# Tuning a minibinder against a peptidoglycan binding-like domain

The target is a peptidoglycan binding-like domain-containing protein from Streptomycetaceae: MTKQPPATVTTTRVAPPENPVPRGPANSCNYTSSRPTIRRGSSGAAVQQAQCYLNLSMTGVSMPEDGDFGPVTEAATRRFQRCAGITVDGLIGPQTWSYLIYWADSSTYLC

The starting design is a 73-residue minibinder: QSLLEKMEKLAEEVVKGYFSKGKLSPQILKNLGVMVFEEDFGPERYDFDEKELKKNKKIFLKLLKKAFKRRLQ

Structure prediction before any mutation:
């Protein structure tokens, strides 16, 4: 039997941590601590950070962490938002950042 | 702009971004292509029935492979 263990965090709304766990040993996404709103057309280290979190959060998602928010990054963002049960708009704002940080540290994939 | 032209443009953009970082796994490219197709040509944006969806997905993946092969030269 090869199924993943049940997720320890449900798809229900998870409040952003008041005192977030330090980045580091749970994942290797260390491009930037900045959390600007990013979208199709954005570029830079924050986009690399989001791409890294997206790659860690979902099975079958392995995109280049190139810092260019292109059609692949937008599609991955939309899939993440759909699986997480949050607004599916392809934009990475504060809510999506909070969910990305949480799921990138999780021992299970979101989807 | 026709549906085919939209799919051709998107396939080229996916492959271009993929090659810019040097990862050359056909399986990774296919998985990304399926994801992009499902999000960009899915039910939130198009009213494809199951037959049309399957047909258009096959067309898109063929366009993706074709664009990939052109860049191997």
């Amino acid at each position: 039997m090869t199924k993943q263990p049940p997720a320890t965090v449900t798809t229900t709304r998870v409040a952003p941590p008041e005192n977030p766990v330090p980045r580091g040993p749970a994942n290797s996404c260390n491009y930037t601590s900045s959390r600007p709103t990013i979208r199709r057309g954005s570029s830079g280290a924050a986009v690399q950070q989001a791409q890294c979190y997206l790659n860690l959060s979902m099975t079958g998602v392995s995109m280049p962490e190139d810092g260019d928010f292109g059609p692949v990054t937008e599609a991955a963002t939309r899939r993440f938002q759909r699986c997480a049960g949050i607004t599916v708009d392809g934009l990475i704002g504060p809510q999506t950042w909070s969910y990305l940080i949480y799921w990138a540290d999780s021992s299970t994939y979101l989807c | 702009q026709s549906l085919l032209e939209k799919m051709e443009k998107l396939a080229e953009e996916v492959v271009k971004g993929y090659f810019s970082k040097g990862k050359l796994s056909p399986q990774i490219l296919k998985n990304l292509g399926v994801m992009v197709f499902e999000e960009d040509f899915g039910p939130e944006r198009y009213d494809f029935d199951e037959k049309e969806l399957k047909k258009n997905k096959k067309i898109f993946l063929k366009l993706l492979k074709k664009a990939f092969k052109r860049r191997l030269q």

The target site has a nonpolar helical patch (P71, V72, A75, A76), an arginine cluster (R78, R79, R82), and loops carrying R40 and V61 through D68. The binder meets it with helices 1 and 2 and the loop after them. All structures and outcomes here are model predictions, so experiments might show different effects on binding.

Each variant changes the current lead, which at first is the starting design.

## Helix 2 and the following loop

E13K, V36I and E39D together come out far behind in the prediction. Originally, binder E13 pairs with target R40, V36 rests on target V72 and A75, and E39 pairs with target R78 and R82. The variant has no reliable placement. Charge reversal and a shorter acid could both hurt, but their effects cannot be separated.

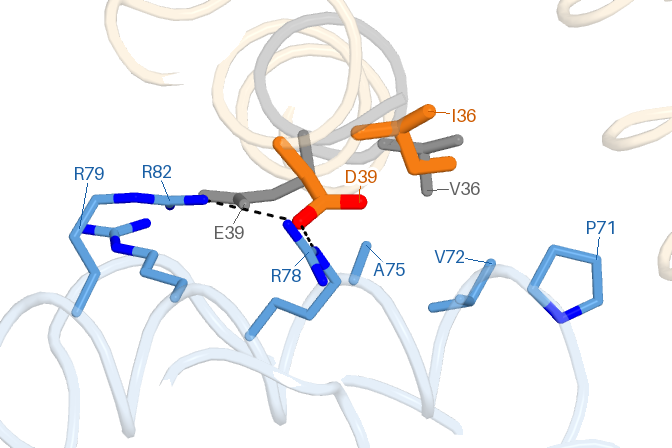
E39D and V36I, with old side chains gray, new ones orange, and target residues including V72, A75 and R78 blue. Only one of the repeated predictions is pictured each time, with dashes for its possible hydrogen bonds; the text follows the consensus of the predictions, so the two can differ.

V36A alone scores far below the starting design. Alanine only grazes the target patch where valine sat against V72 and A75, and binder Y18 and M35 lose contact with target P64 and A75, respectively. Valine's methyl groups probably fill space needed to seat the helix.

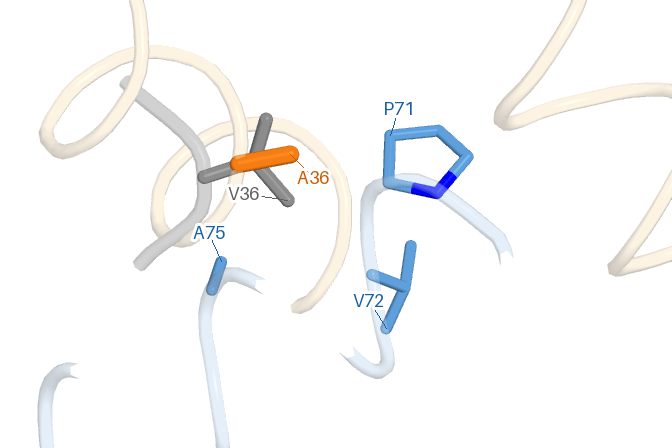
V36A beside target P71, V72 and A75.

E44D gives a better predicted binder and becomes the current lead. This loop residue keeps its salt bridges to target R78 and R82, while binder E39 gains one to target R79. The shorter acid may let its neighbours settle more comfortably against the arginines.

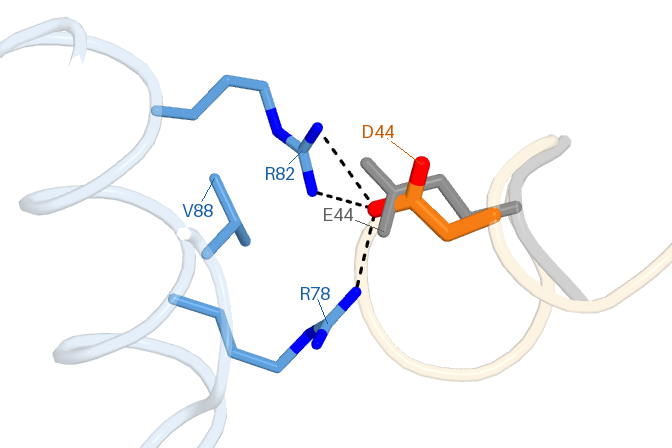
E44D with target R78, R82 and V88.

D40N comes out ahead in the prediction and is kept. Neither residue at this helix 2 position touches the target steadily, but binder E39 gains a backbone hydrogen bond to target R78. The benefit seems indirect, perhaps from easing repulsion in an acidic stretch.

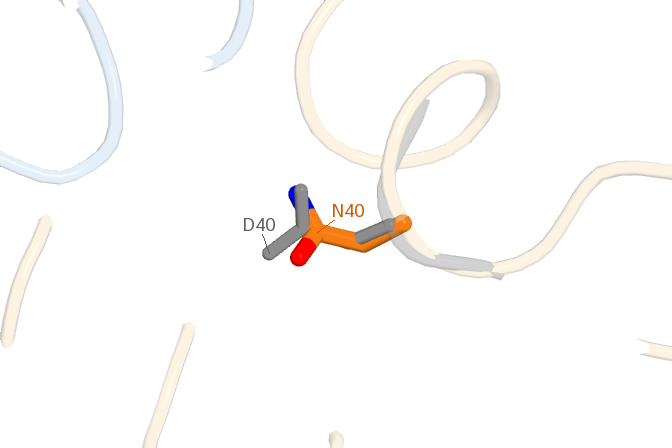
D40N, with no target residue near enough to draw.

Combining L32R, V34N and R45M makes a much poorer predicted binder, with no dependable pose. In the lead, binder L32 contacts target V72, V34 has no steady partner, and R45 sits near the like-charged target R78. Putting arginine against a nonpolar surface is a plausible cause, though not an isolated one.

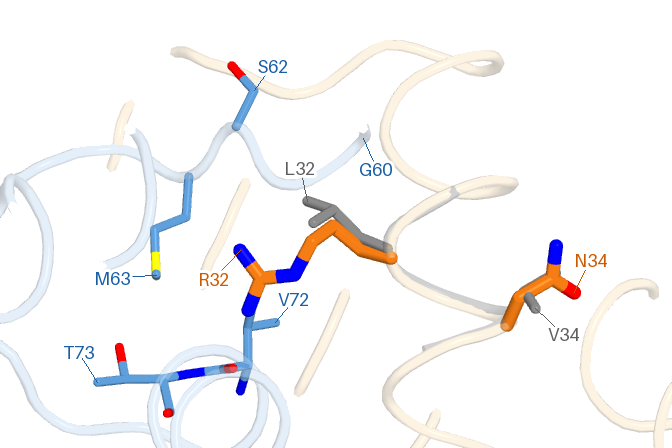
L32R and V34N overlaid on the lead's pose, near target S62, M63 and V72.

E39L falls far behind in the prediction. The glutamate lies against target A75 and forms salt bridges with target R78, R79 and R82. Leucine offers bulk without charge, which probably explains why the binder can no longer be placed confidently.

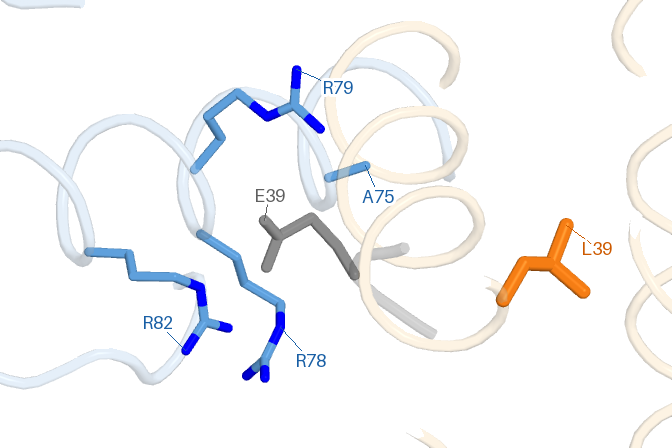
E39L overlaid on the lead's pose, with target A75, R78, R79 and R82.

## Helices 1 and 2 along the target's loops

K21I, E38W and D44Q score far below the current lead. Binder I21 touches target M63 and P64 rather than P64 and D66. W38 gives up the salt bridge to target R79, and Q44 trades the loop's bridges for a hydrogen bond to target R78. Binder E13 also loses its bridge, and V14 its packing. Reduced charge pairing likely contributes.

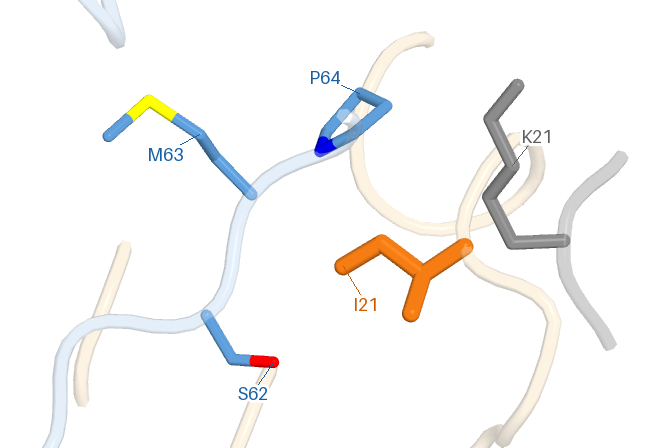
K21I near target S62, M63 and P64, with the old binder overlaid on the new pose.

With V14I, L32E and E38Y, the design is a far poorer predicted binder. No trustworthy pose emerges. The changes enlarge a side chain resting on target P71 and V72, put an acid beside that valine, and remove a partner of target R79. Any of them could matter.

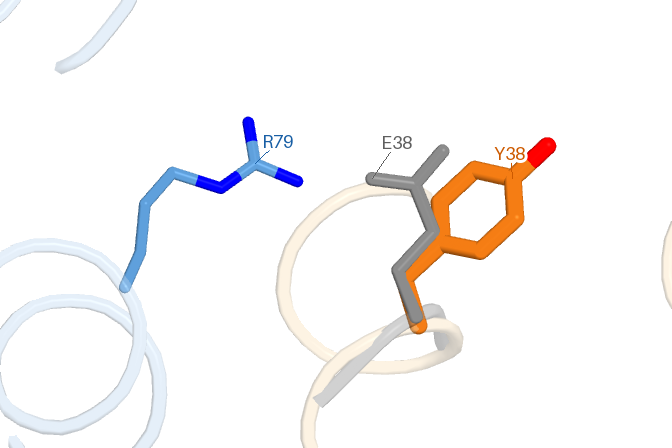
E38Y overlaid on the lead's pose, beside target R79.

S20K scores about level with the current lead and is not kept. The helix 1 serine has no steady contact, whereas lysine forms a salt bridge with target D68. Such a pair may gain little over leaving both charges in water.

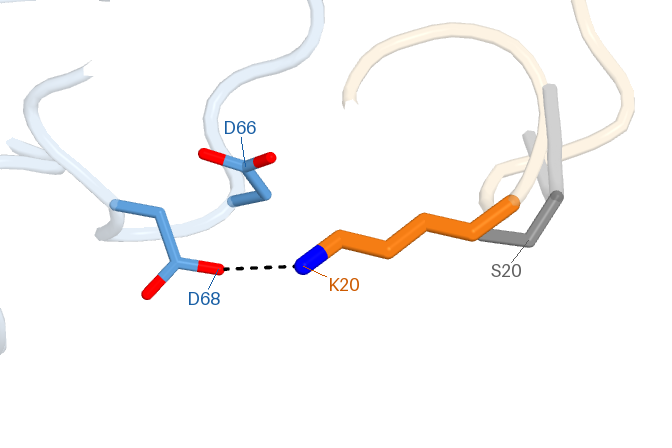
S20K with target D66 and D68.

E13D, Y18E and L32Y together score above the current lead and replace it. Binder D13 still pairs with target R40, while E18 keeps contact with target V72 but leaves M63 and P64. Binder Y32 also stays on V72 and adds a hydrogen bond to the backbone of target S62. Elsewhere, binder L10 and V14 lose some packing and E39 loses its bridge to target R78. Tyrosine's ring and hydroxyl may suit this boundary between nonpolar patch and loop, but the credit belongs to the set.

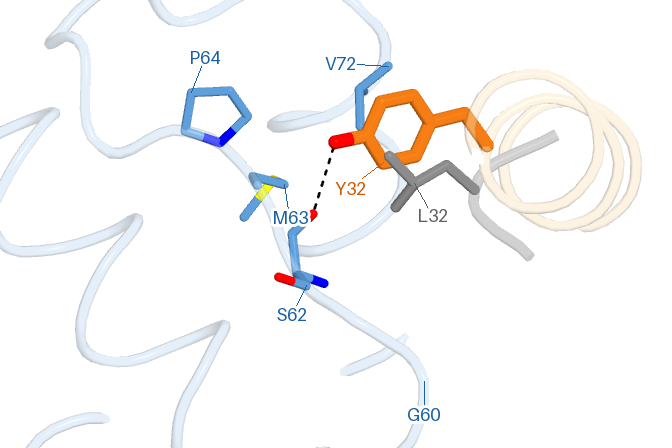
L32Y among target S62, M63, P64 and V72.

## Around target P71 to R79

M35Y comes out far behind in the prediction. Methionine lies across target A75, A76 and R79, whereas tyrosine contacts target V61 instead. Binder K21, Y32 and D44 each lose an interaction too, suggesting that the ring fits poorly and shifts the binder.

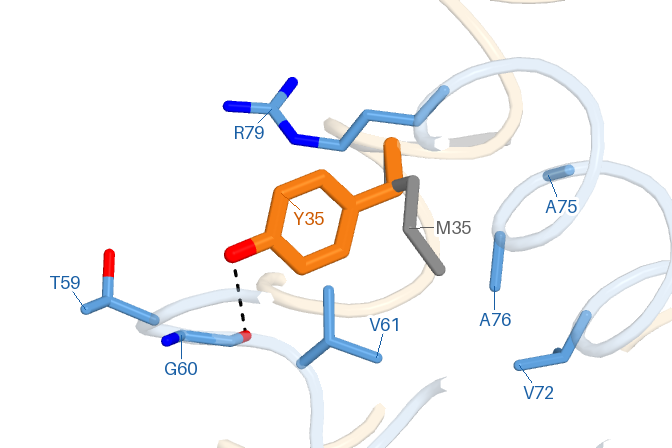
M35Y with target V61, A75, A76 and R79.

G17S, S20K and L53Y yield a better predicted binder, and all are carried forward. None of the old residues has a steady target contact. Now binder S17 rests against target P71, K20 only brushes target D68, and Y53 on helix 3 still lacks a partner. Since S20K alone was neutral earlier, serine's packing is an attractive explanation, though unproven.

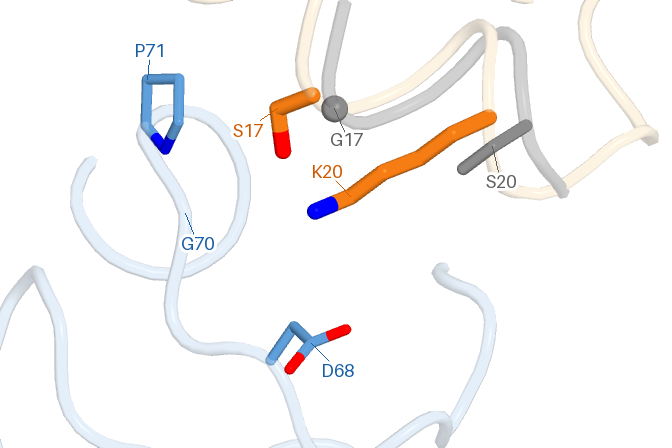
G17S and S20K near target D68, G70 and P71.

M35R scores far below the current lead. Methionine's fit over target A75, A76 and R79 gives way to an uncertain pose. A positive charge is probably unwelcome against alanines and next to another arginine.

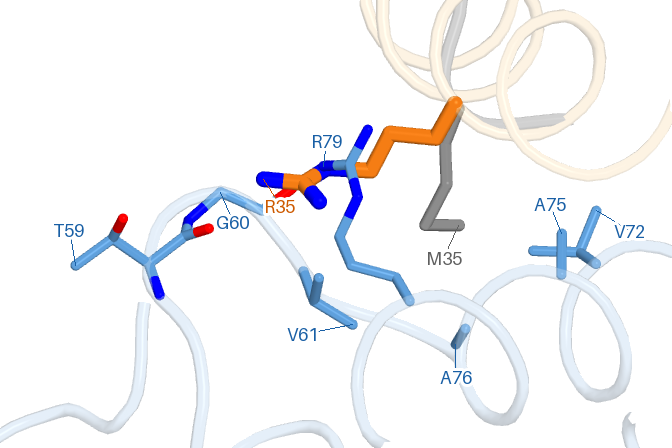
M35R overlaid on the lead's pose, with target A75, A76 and R79.

V36I, this time alone, is a poorer predicted binder. Isoleucine touches target V72 and A75 just as valine does, so the contacts do not explain the drop. Taken with V36A, it suggests a narrow size preference.

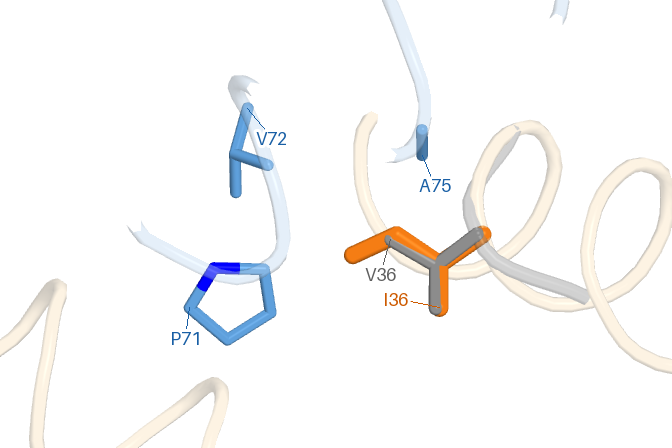
V36I beside target P71, V72 and A75.

## Helix 1 opposite target R40

D13L leaves the prediction essentially unchanged, and the lead stays. The salt bridge to target R40 disappears, and leucine only skims target R40 and P71.

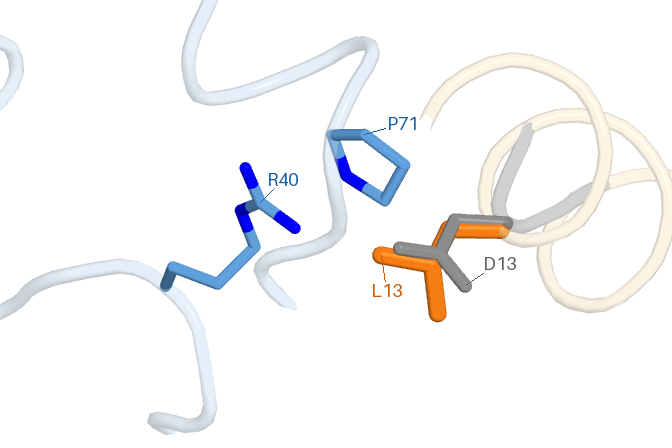
D13L with target R40 and P71.

D13A also scores about the same and is not adopted. Alanine likewise trades the bridge for glancing contact with target R40 and P71. With both nonpolar replacements tolerated, that bridge appears to contribute little.

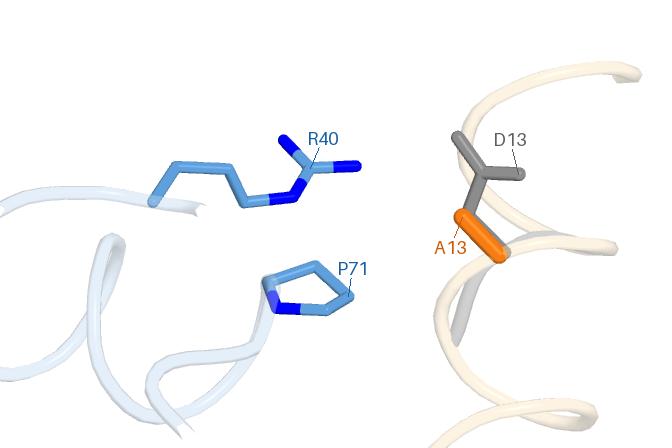
D13A with target R40 and P71.

## The target's alanines and arginine cluster

D13N, M35F and D44Y land far behind in the prediction. Binder N13 hardly reaches target R40, F35 retains methionine's partners and adds target V72, and Y44 swaps the bridge to target R78 for packing and a hydrogen bond with target R82. Binder V36 and E39 lose some packing. Given the tolerance at position 13, the aromatic changes are the likelier causes.

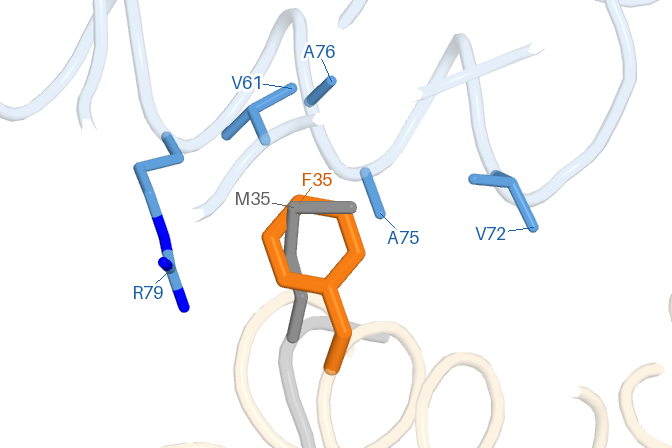
M35F among target V72, A75, A76 and R79.

S17N, E18Q and M35V make a much poorer predicted binder. The old residues contact target P71, V72, and the surface of A75, A76 and R79, respectively, while the variant finds no convincing placement. Valine may lack methionine's reach, but the helix 1 changes could also contribute.

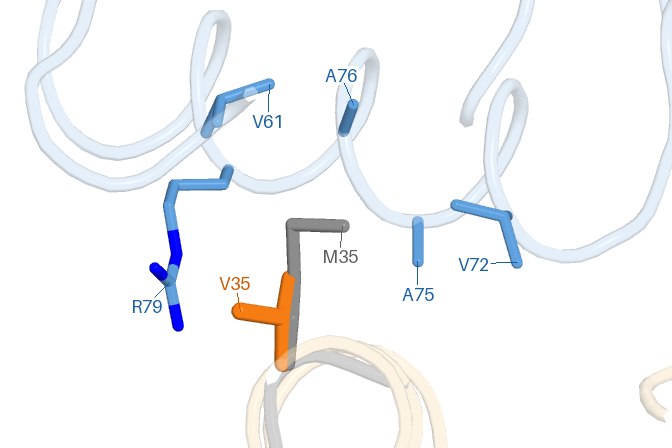
M35V overlaid on the lead's pose, near target A75, A76 and R79.

E39P scores far below the current lead. Proline still touches target A75 and R79 but loses the bridges to target R79 and R82 and the backbone hydrogen bond to R78. Binder K21 shifts toward target D68, and binder Y32 and M35 lose contacts. Besides removing charge, proline may distort helix 2.

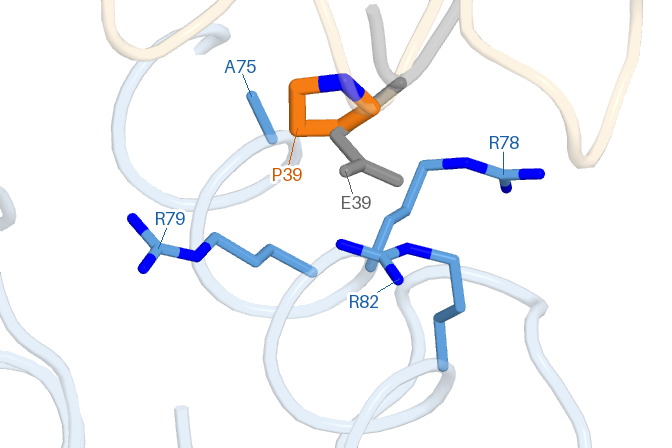
E39P with target A75, R78, R79 and R82.

## The whole interface

The best design carries E13D, G17S, Y18E, S20K, L32Y, D40N, E44D and L53Y. It comes out far ahead of the start in the prediction, with a confidently modelled interface.

Its sequence is: QSLLEKMEKLAEDVVKSEFKKGKLSPQILKNYGVMVFEENFGPDRYDFDEKEYKKNKKIFLKLLKKAFKRRLQ

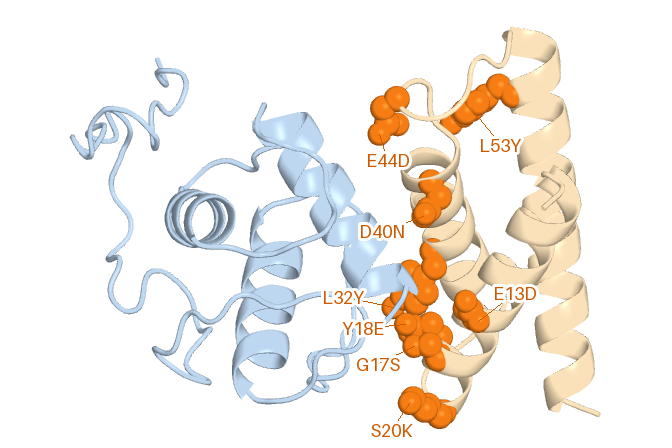
The final complex, with the target pale blue, the binder pale orange, and side chains that differ from the start as orange spheres.

The predictions favor a closely fitted nonpolar centre on helix 2: flexible M35 over target A75, A76 and R79, and compact V36 against target V72 and A75. They also favor acids facing the arginine cluster. Binder E39 has the clearest support, aspartate beats glutamate at 44, and E38 pairs with target R79 but is never tested alone. Nearby, neutral asparagine is preferred to aspartate at binder position 40.

Toward the target's loops, binder Y32 combines packing with hydrogen bonding and small S17 meets target P71, although both arrive in combinations. Binder position 13 tolerates losing its acid. The changes to avoid are tyrosine or arginine at 35, shrinking or enlarging V36, and leucine or proline at 39. Charged residues at 32 and uncharged ones at 44 also look unfavorable, on the weaker evidence of combined changes.